Mutational analysis of a minibinder against an Activator of Hsp90 ATPase homologue domain

The target was an Activator of Hsp90 ATPase homologue 1/2-like C-terminal domain-containing protein.

Target sequence: MSLGFSVSGRIGKPVAEVFDAVVNPKKLSGYFTTIGGASAPLVAGSAVVWWGKVPVEADEVVKDSRIVLRWDATDADGNPAYKTRIEMNFEPLDDGGTFVTIAESGWQEGAVGLKKSYLNCEGWSQMLACMKAYVEYGINLRDGYYRSEMKGEPASENNI

Starting binder sequence: SEELSEEEEEEEEEFEKLMEEIEELLRKYGKDINGGENISVDAEEIEKFIEKLQKFDSERAMNVLVPIQILRMLLYKIKQRAQ

This is the structural model for those sequences.
């Protein structure tokens, strides 16, 4: 059993709109890939580049339902050493909203992997909040919030 | 749960009402920023909503933590504009 975490929340829009905000690179760049963009739509079996430098492999893209991605994780020295798995699930709710779950697993056991999992847990939780604000209200909360964004620098898979 | 006490029903109604107020504030901010108008939402209003949300119990944790994060990020942006 690998080390992992899950964050979740309700977004008050239909599942098709919420899902599109993730797979559509223009929309994703309105709240997440704000510096450097996203190179292409998420399509099953393909790869994209987030923030102009982070390769992301899309293992599954099931319309309006589920996205499974993989990307690099680093060791104690900051070198790419293994991959973690990102799983996003989109569940339509009776009230017309969508319940979104984002999980990342496969973290290296031990103190280094645990610490990095905490950093990405914070980052995905903030991404979920930014997604909600963007999809429901058209607000780009990420702009100028992160230390990297304050410097005009793109994010990375170790500091999202 | 199978049964809710009158107190639990009142708390649930209070939470839903609070969330509606927060959503209206966010809608107003979104309209202001996208329409090029003056921002009419202020920091004290946002702080009051955060305080109210924090009073709800841990059983609503997922429904409370994300709105609090949104409000805290918005508070940061508004305070930066006031400089």

All structures and changes in binding described here were predicted by computation, and none was measured.

In the first step, for G30A, predicted binding to the target was much higher. G30, in helix 1 of the binder, had only grazed target Y137 and I139, whereas the methyl group of alanine rested against I139. Binder L26 also reached I139, and in helix 3, V66 gained contact with target K132 and Q69 with target A129, although L74 lost target L141. Alanine probably filled a small hydrophobic gap, and it also suits a helix better than glycine does. The variant became the parent sequence.

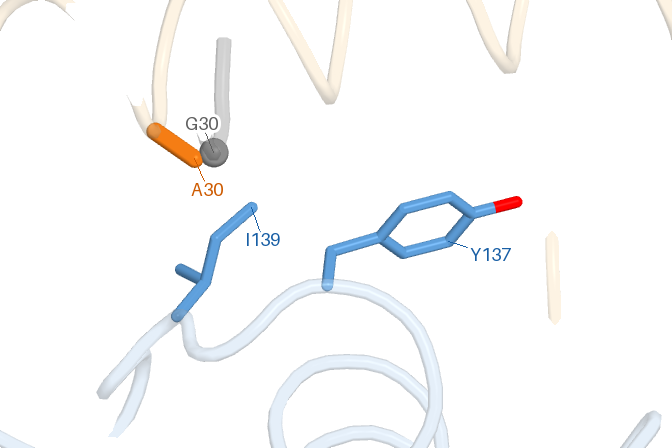
G30A is shown beside target Y137 and I139, with the old side chain in gray, the new one in orange and target residues in blue. Only one of the repeated predictions is pictured each time, with dashes for its possible hydrogen bonds; a bond that most other predictions lack is treated as absent in the text.

With E23Y+R27Y, engagement with the target was expected to be severely impaired. Both helix 1 residues had lain against target Y137, but the variant could not be placed reliably on the target. Long, flexible charged side chains can lay their aliphatic portions along a ring while keeping their tips in water, which a pair of rigid tyrosines may have been unable to imitate. The parent sequence was kept.

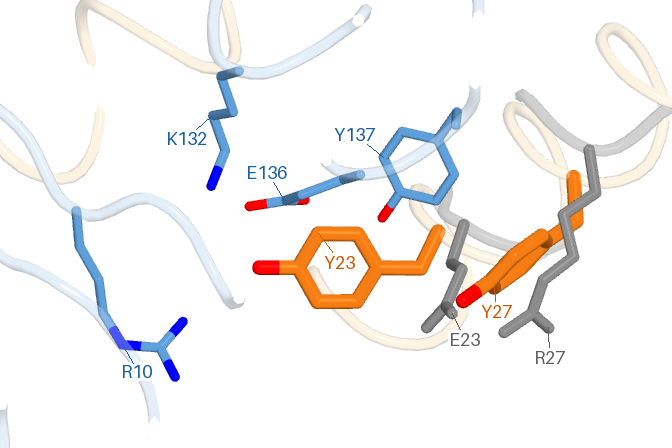
E23Y+R27Y is shown with target R10, K132, E136 and Y137.

The binding outlook for I70T+M73N was strongly negative. In the parent sequence, these helix 3 residues covered a largely nonpolar patch, I70 meeting target A129, K132, A133 and L141, and M73 meeting target Q126, C130, L141 and Y145. No dependable bound arrangement emerged for the variant, and it was dropped. Smaller, polar side chains would plausibly leave this patch underfilled and bury groups that prefer water, although the two effects were not separated.

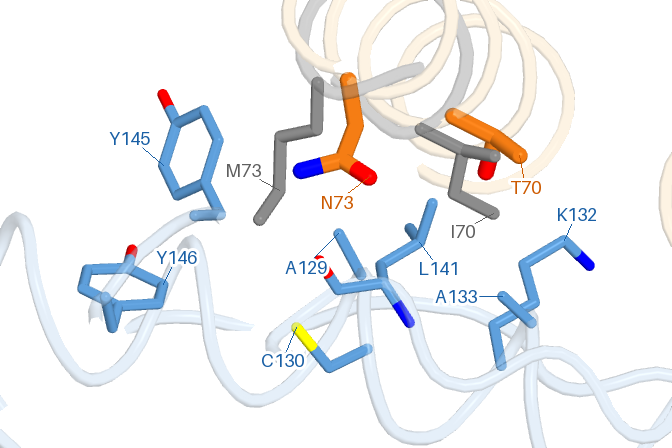
I70T+M73N is overlaid on the parent pose, with target A129, C130, K132, A133, L141 and Y145.

For A30V+I70V, computed binding was much lower. V30 touched target Y137 as well as I139, but the shorter V70 retained only target A129, giving up K132, A133 and L141. Binder L26 lost target I139, and binder M62 lost target F99. Binder E23 exchanged its nonpolar contact with target Y137 for a hydrogen bond and formed a salt bridge with target K132, while coming near the like charge of target E136. The new polar interactions apparently did not make up for the lost packing, and neither mutation was retained.

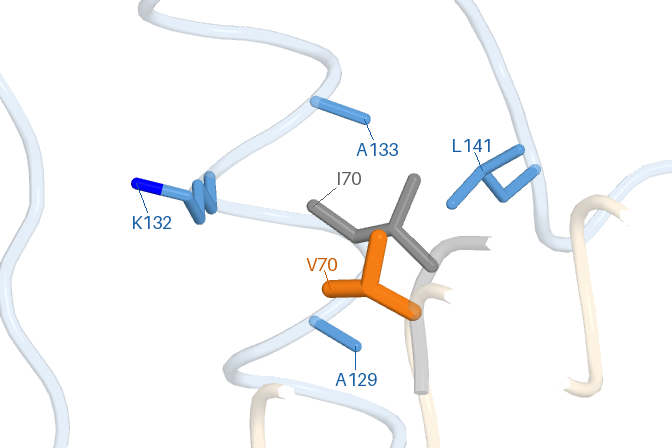
I70V is shown with target A129, K132, A133 and L141.

When the binder took on L26K, its predicted engagement was greatly impaired. L26 had spanned target Y137 and I139 from helix 1, and with lysine there the model found no convincing complex. This single mutation suggested that the site needed a hydrophobic side chain and had little tolerance for a partly buried positive charge. Leucine was kept.

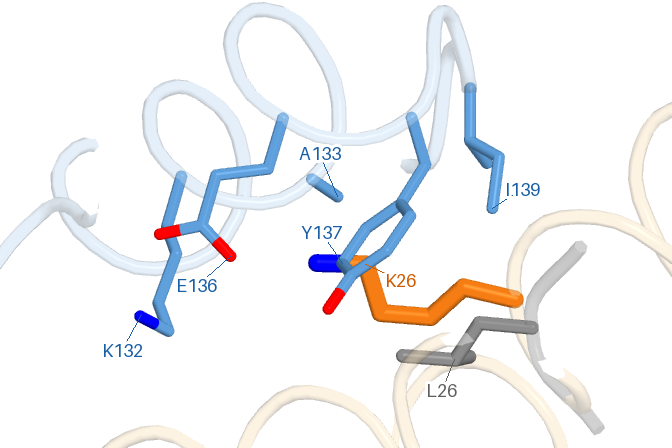
L26K is overlaid on the parent pose, with target K132, A133, E136, Y137 and I139.

The outlook for binding with E2K+Q80M was likely positive. Neither position 2, in a loop at the binder's N terminus, nor position 80, in helix 3, made lasting contact with the target before or after mutation. The contacts therefore did not explain the gain, and it could not be assigned to either change. Both mutations joined G30A in the parent sequence.

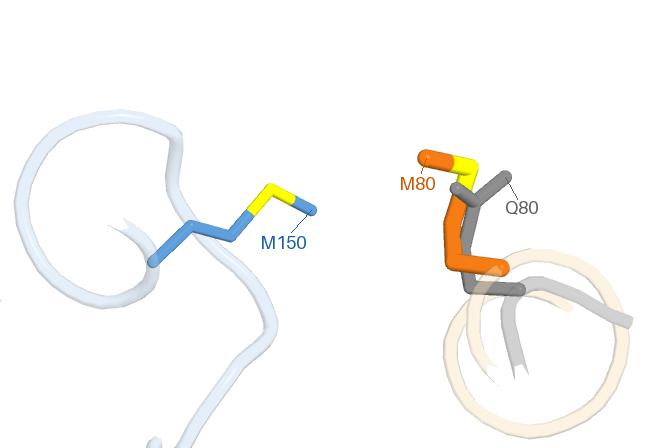
Q80M is shown with target M150.

For Q69V, modelled binding was much lower. Q69, in helix 3, had rested against target A129, which valine scarcely reached. Contacts also disappeared between binder A30 and target I139, binder M62 and target F99, and binder V66 and target A129. A short side chain branched at the beta carbon is poorly suited to a helix, and it may have disturbed the seating of the binder as a whole. The mutation was discarded.

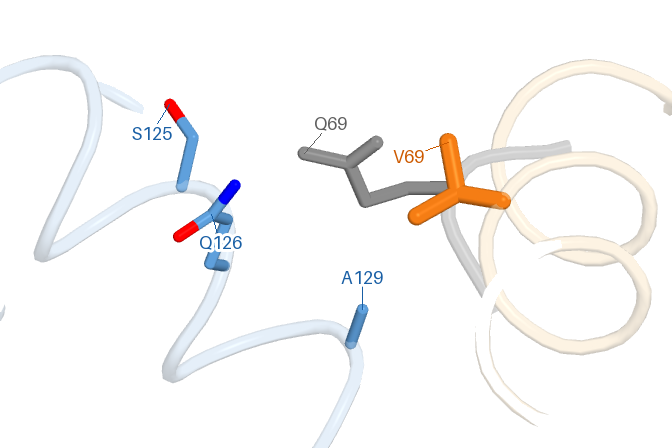
Q69V is shown with target S125, Q126 and A129.

A30V+K77M was expected to impair engagement severely. In the parent sequence, A30 met target I139, while K77 in helix 3 hydrogen-bonded to the backbone of target N140, L141 and D143 and lay against target L141 and Y145. The variant had no well-defined position on the target and was set aside. Methionine resembles the nonpolar stem of lysine but lacks the amino group that bonds to this loop. That loss was a plausible cause, although valine at position 30 had already appeared in an unfavorable pair.

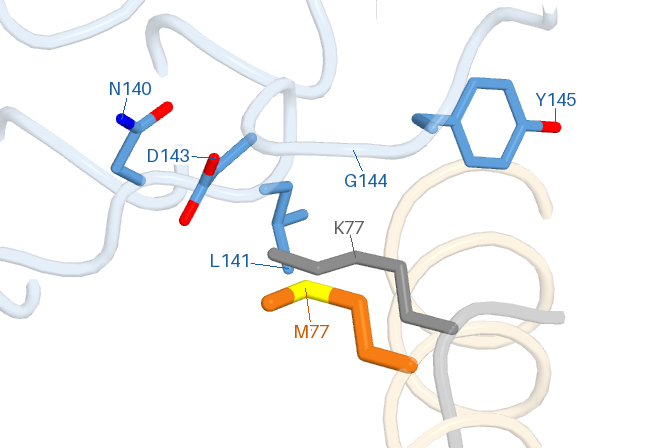
K77M is shown with target N140, L141, D143, G144 and Y145.

The binding outlook for A30I was strongly negative. Where alanine had fitted against target I139, isoleucine left the model without a reliable complex, so alanine stayed. Together with the gain over glycine and the poor results of both valine-containing pairs, this suggested a space with room for a methyl group but not for a larger, branched side chain.

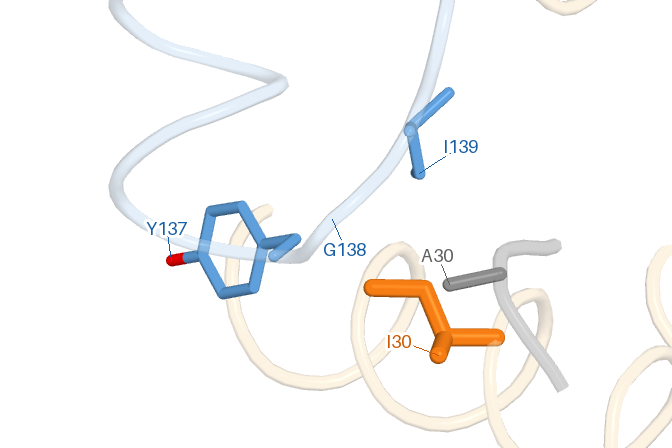
A30I is shown with target Y137, G138 and I139.

For M62A+Q69V, predicted binding was far lower. Shortening M62 in helix 3 removed its contact with F99, on a strand of the target, and left only a glancing approach to target R10. V69 did sit against target A129 this time, so keeping that contact was not sufficient. Because Q69V had been very unfavorable alone, the cost of M62A remained uncertain. The parent sequence was unchanged.

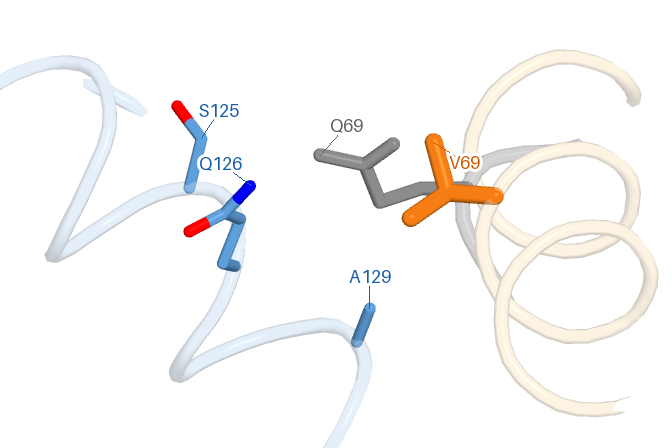
Q69V, from the variant that also carried M62A, is shown with target S125, Q126 and A129.

With Y76R+K77F, engagement was predicted to be heavily impaired. Binder Y76 had lain against target Y145, next to the hydrogen bonds from binder K77 to the target loop. The variant yielded no trustworthy binding mode and was not taken further. Phenylalanine cannot donate hydrogen bonds from its side chain, and arginine replaced an aromatic surface with a flexible, charged one, so either change could have loosened this end of helix 3.

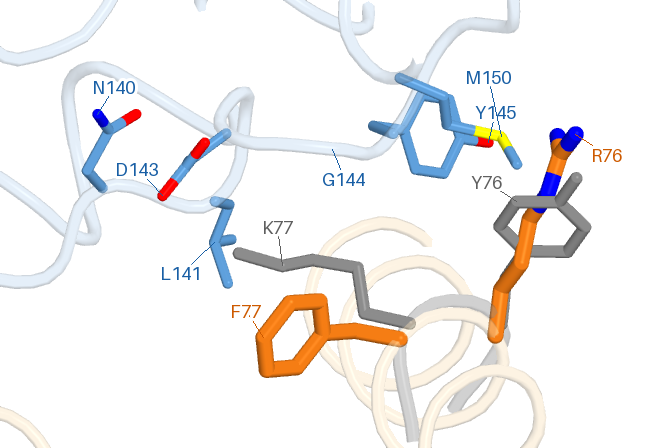
Y76R+K77F is shown with target N140, L141, D143, G144, Y145 and M150.

The outlook for binding with Q69L+K77M was markedly negative. The mutations replaced the glutamine facing target A129 and the lysine bonded to the target loop, and the placement of the resulting binder was uncertain. Making both positions more hydrophobic brought no evident benefit, and the pair was dropped. The result was again consistent with a need for the lysine amino group, but it did not establish whether leucine alone would be tolerated at position 69.

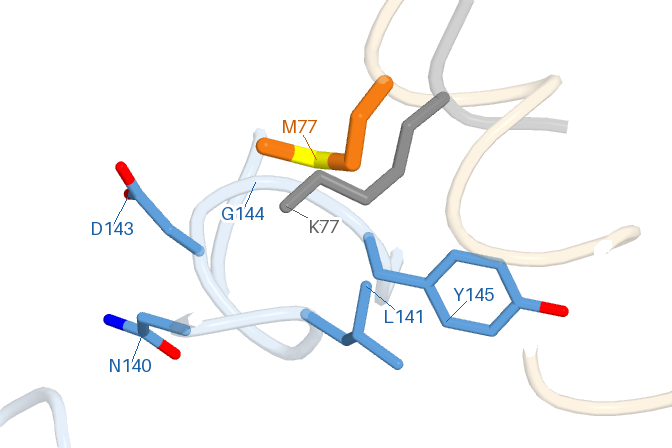
K77M, from the variant that also carried Q69L, is shown with target N140, L141, D143, G144 and Y145.

For Y76L+K77R, computed binding was much lower. Neither the contact of binder Y76 with target Y145 nor the backbone bonds of binder K77 could be traced to the new residues, because no credible complex was obtained. Arginine preserved the positive charge, but its broad, flat head may not have fitted where the compact lysine tip did. Loss of the aromatic ring at position 76 was an equally possible cause. Both original residues were kept.

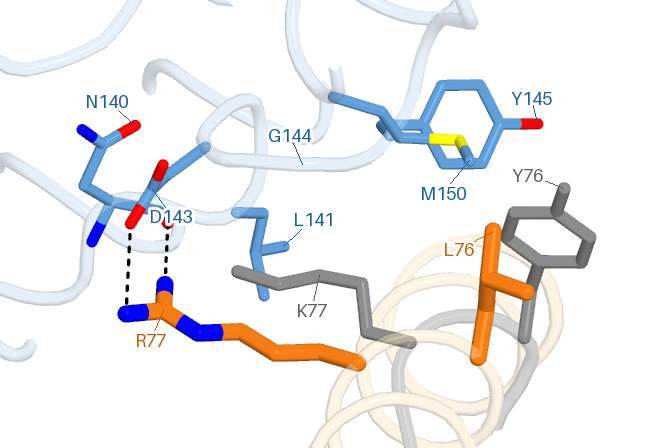
Y76L+K77R is shown with target N140, L141, D143, G144, Y145 and M150.

When the binder took on E23H+L26Q, its engagement was expected to be greatly impaired. In place of the packing of E23 against target Y137, H23 hydrogen-bonded to target E136 and Y137, including a backbone bond to the latter. Q26 still met target Y137 but no longer reached I139. The binder shifted, separating its A30 from target I139, its M62 from target F99 and its V66 from target K132. As with L26K, a polar residue at position 26 may have undermined the hydrophobic fit, and the added hydrogen bonds did not compensate. The variant was discarded.

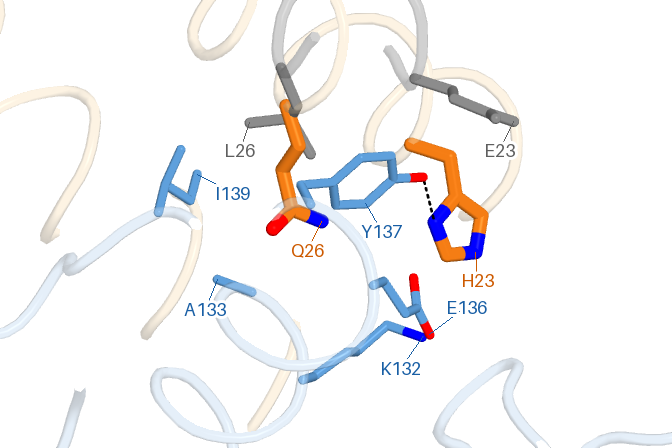
E23H+L26Q is shown with target K132, A133, E136, Y137 and I139.

The binding outlook for V66L+I70L was likely positive. In helix 3, L66 kept the contacts of valine with target L128, A129 and K132 and extended to G9 on a target strand. L70 gave up target A129 but held K132, A133 and L141, and binder L74 regained target L141. Leucine is more favorable in a helix than valine or isoleucine, and the pair probably fitted the nonpolar surface more closely, although neither mutation was tested alone. Both were carried forward.

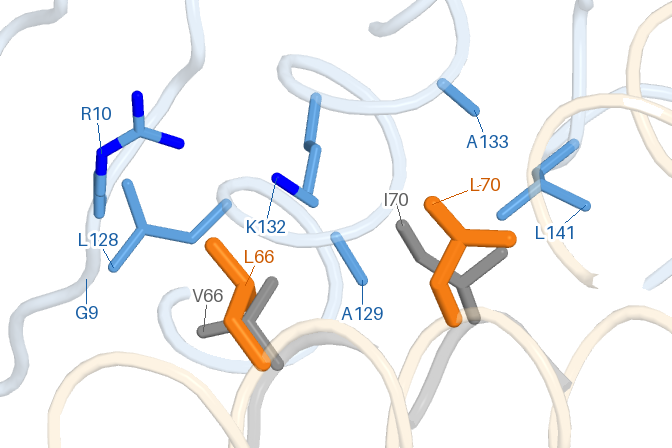
V66L+I70L is shown with target G9, R10, L128, A129, K132, A133 and L141.

The best design thus carried E2K+G30A+V66L+I70L+Q80M. It had a confidently modelled interface, and its predicted binding was far better than that of the starting binder.

Final binder sequence: SKELSEEEEEEEEEFEKLMEEIEELLRKYAKDINGGENISVDAEEIEKFIEKLQKFDSERAMNVLLPIQLLRMLLYKIKMRAQ

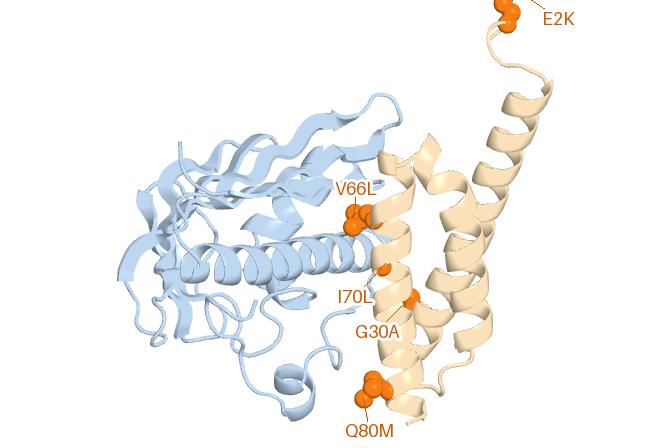
The whole final complex is shown with the target in pale blue, the binder in pale orange and the side chains that differ from the start as orange spheres.

Overall, the predictions favored a closely fitted, mostly hydrophobic interface built from two binder helices. In helix 1, they favored leucine at position 26 and alanine at position 30, which joined E23, R27 and Y29 in covering target Y137 and I139. In helix 3, they favored L66, L70 and M73 along the target helix from Q126 to A133 and over target L141, with Q69 beside target A129 and M62 reaching target F99. Further along, they favored the aromatic Y76 against target Y145 and a lysine at position 77 to bond to the backbone of the target loop, although these two positions were only changed in combination with others.

The clearest changes to avoid, each unfavorable in the model on its own, were lysine at position 26, isoleucine at position 30 and valine at position 69. Paired mutations also argued against smaller or polar residues at positions 70 and 73, tyrosines at positions 23 and 27, and replacement of K77. New hydrogen bonds or salt bridges did not rescue predicted binding when nonpolar packing was lost.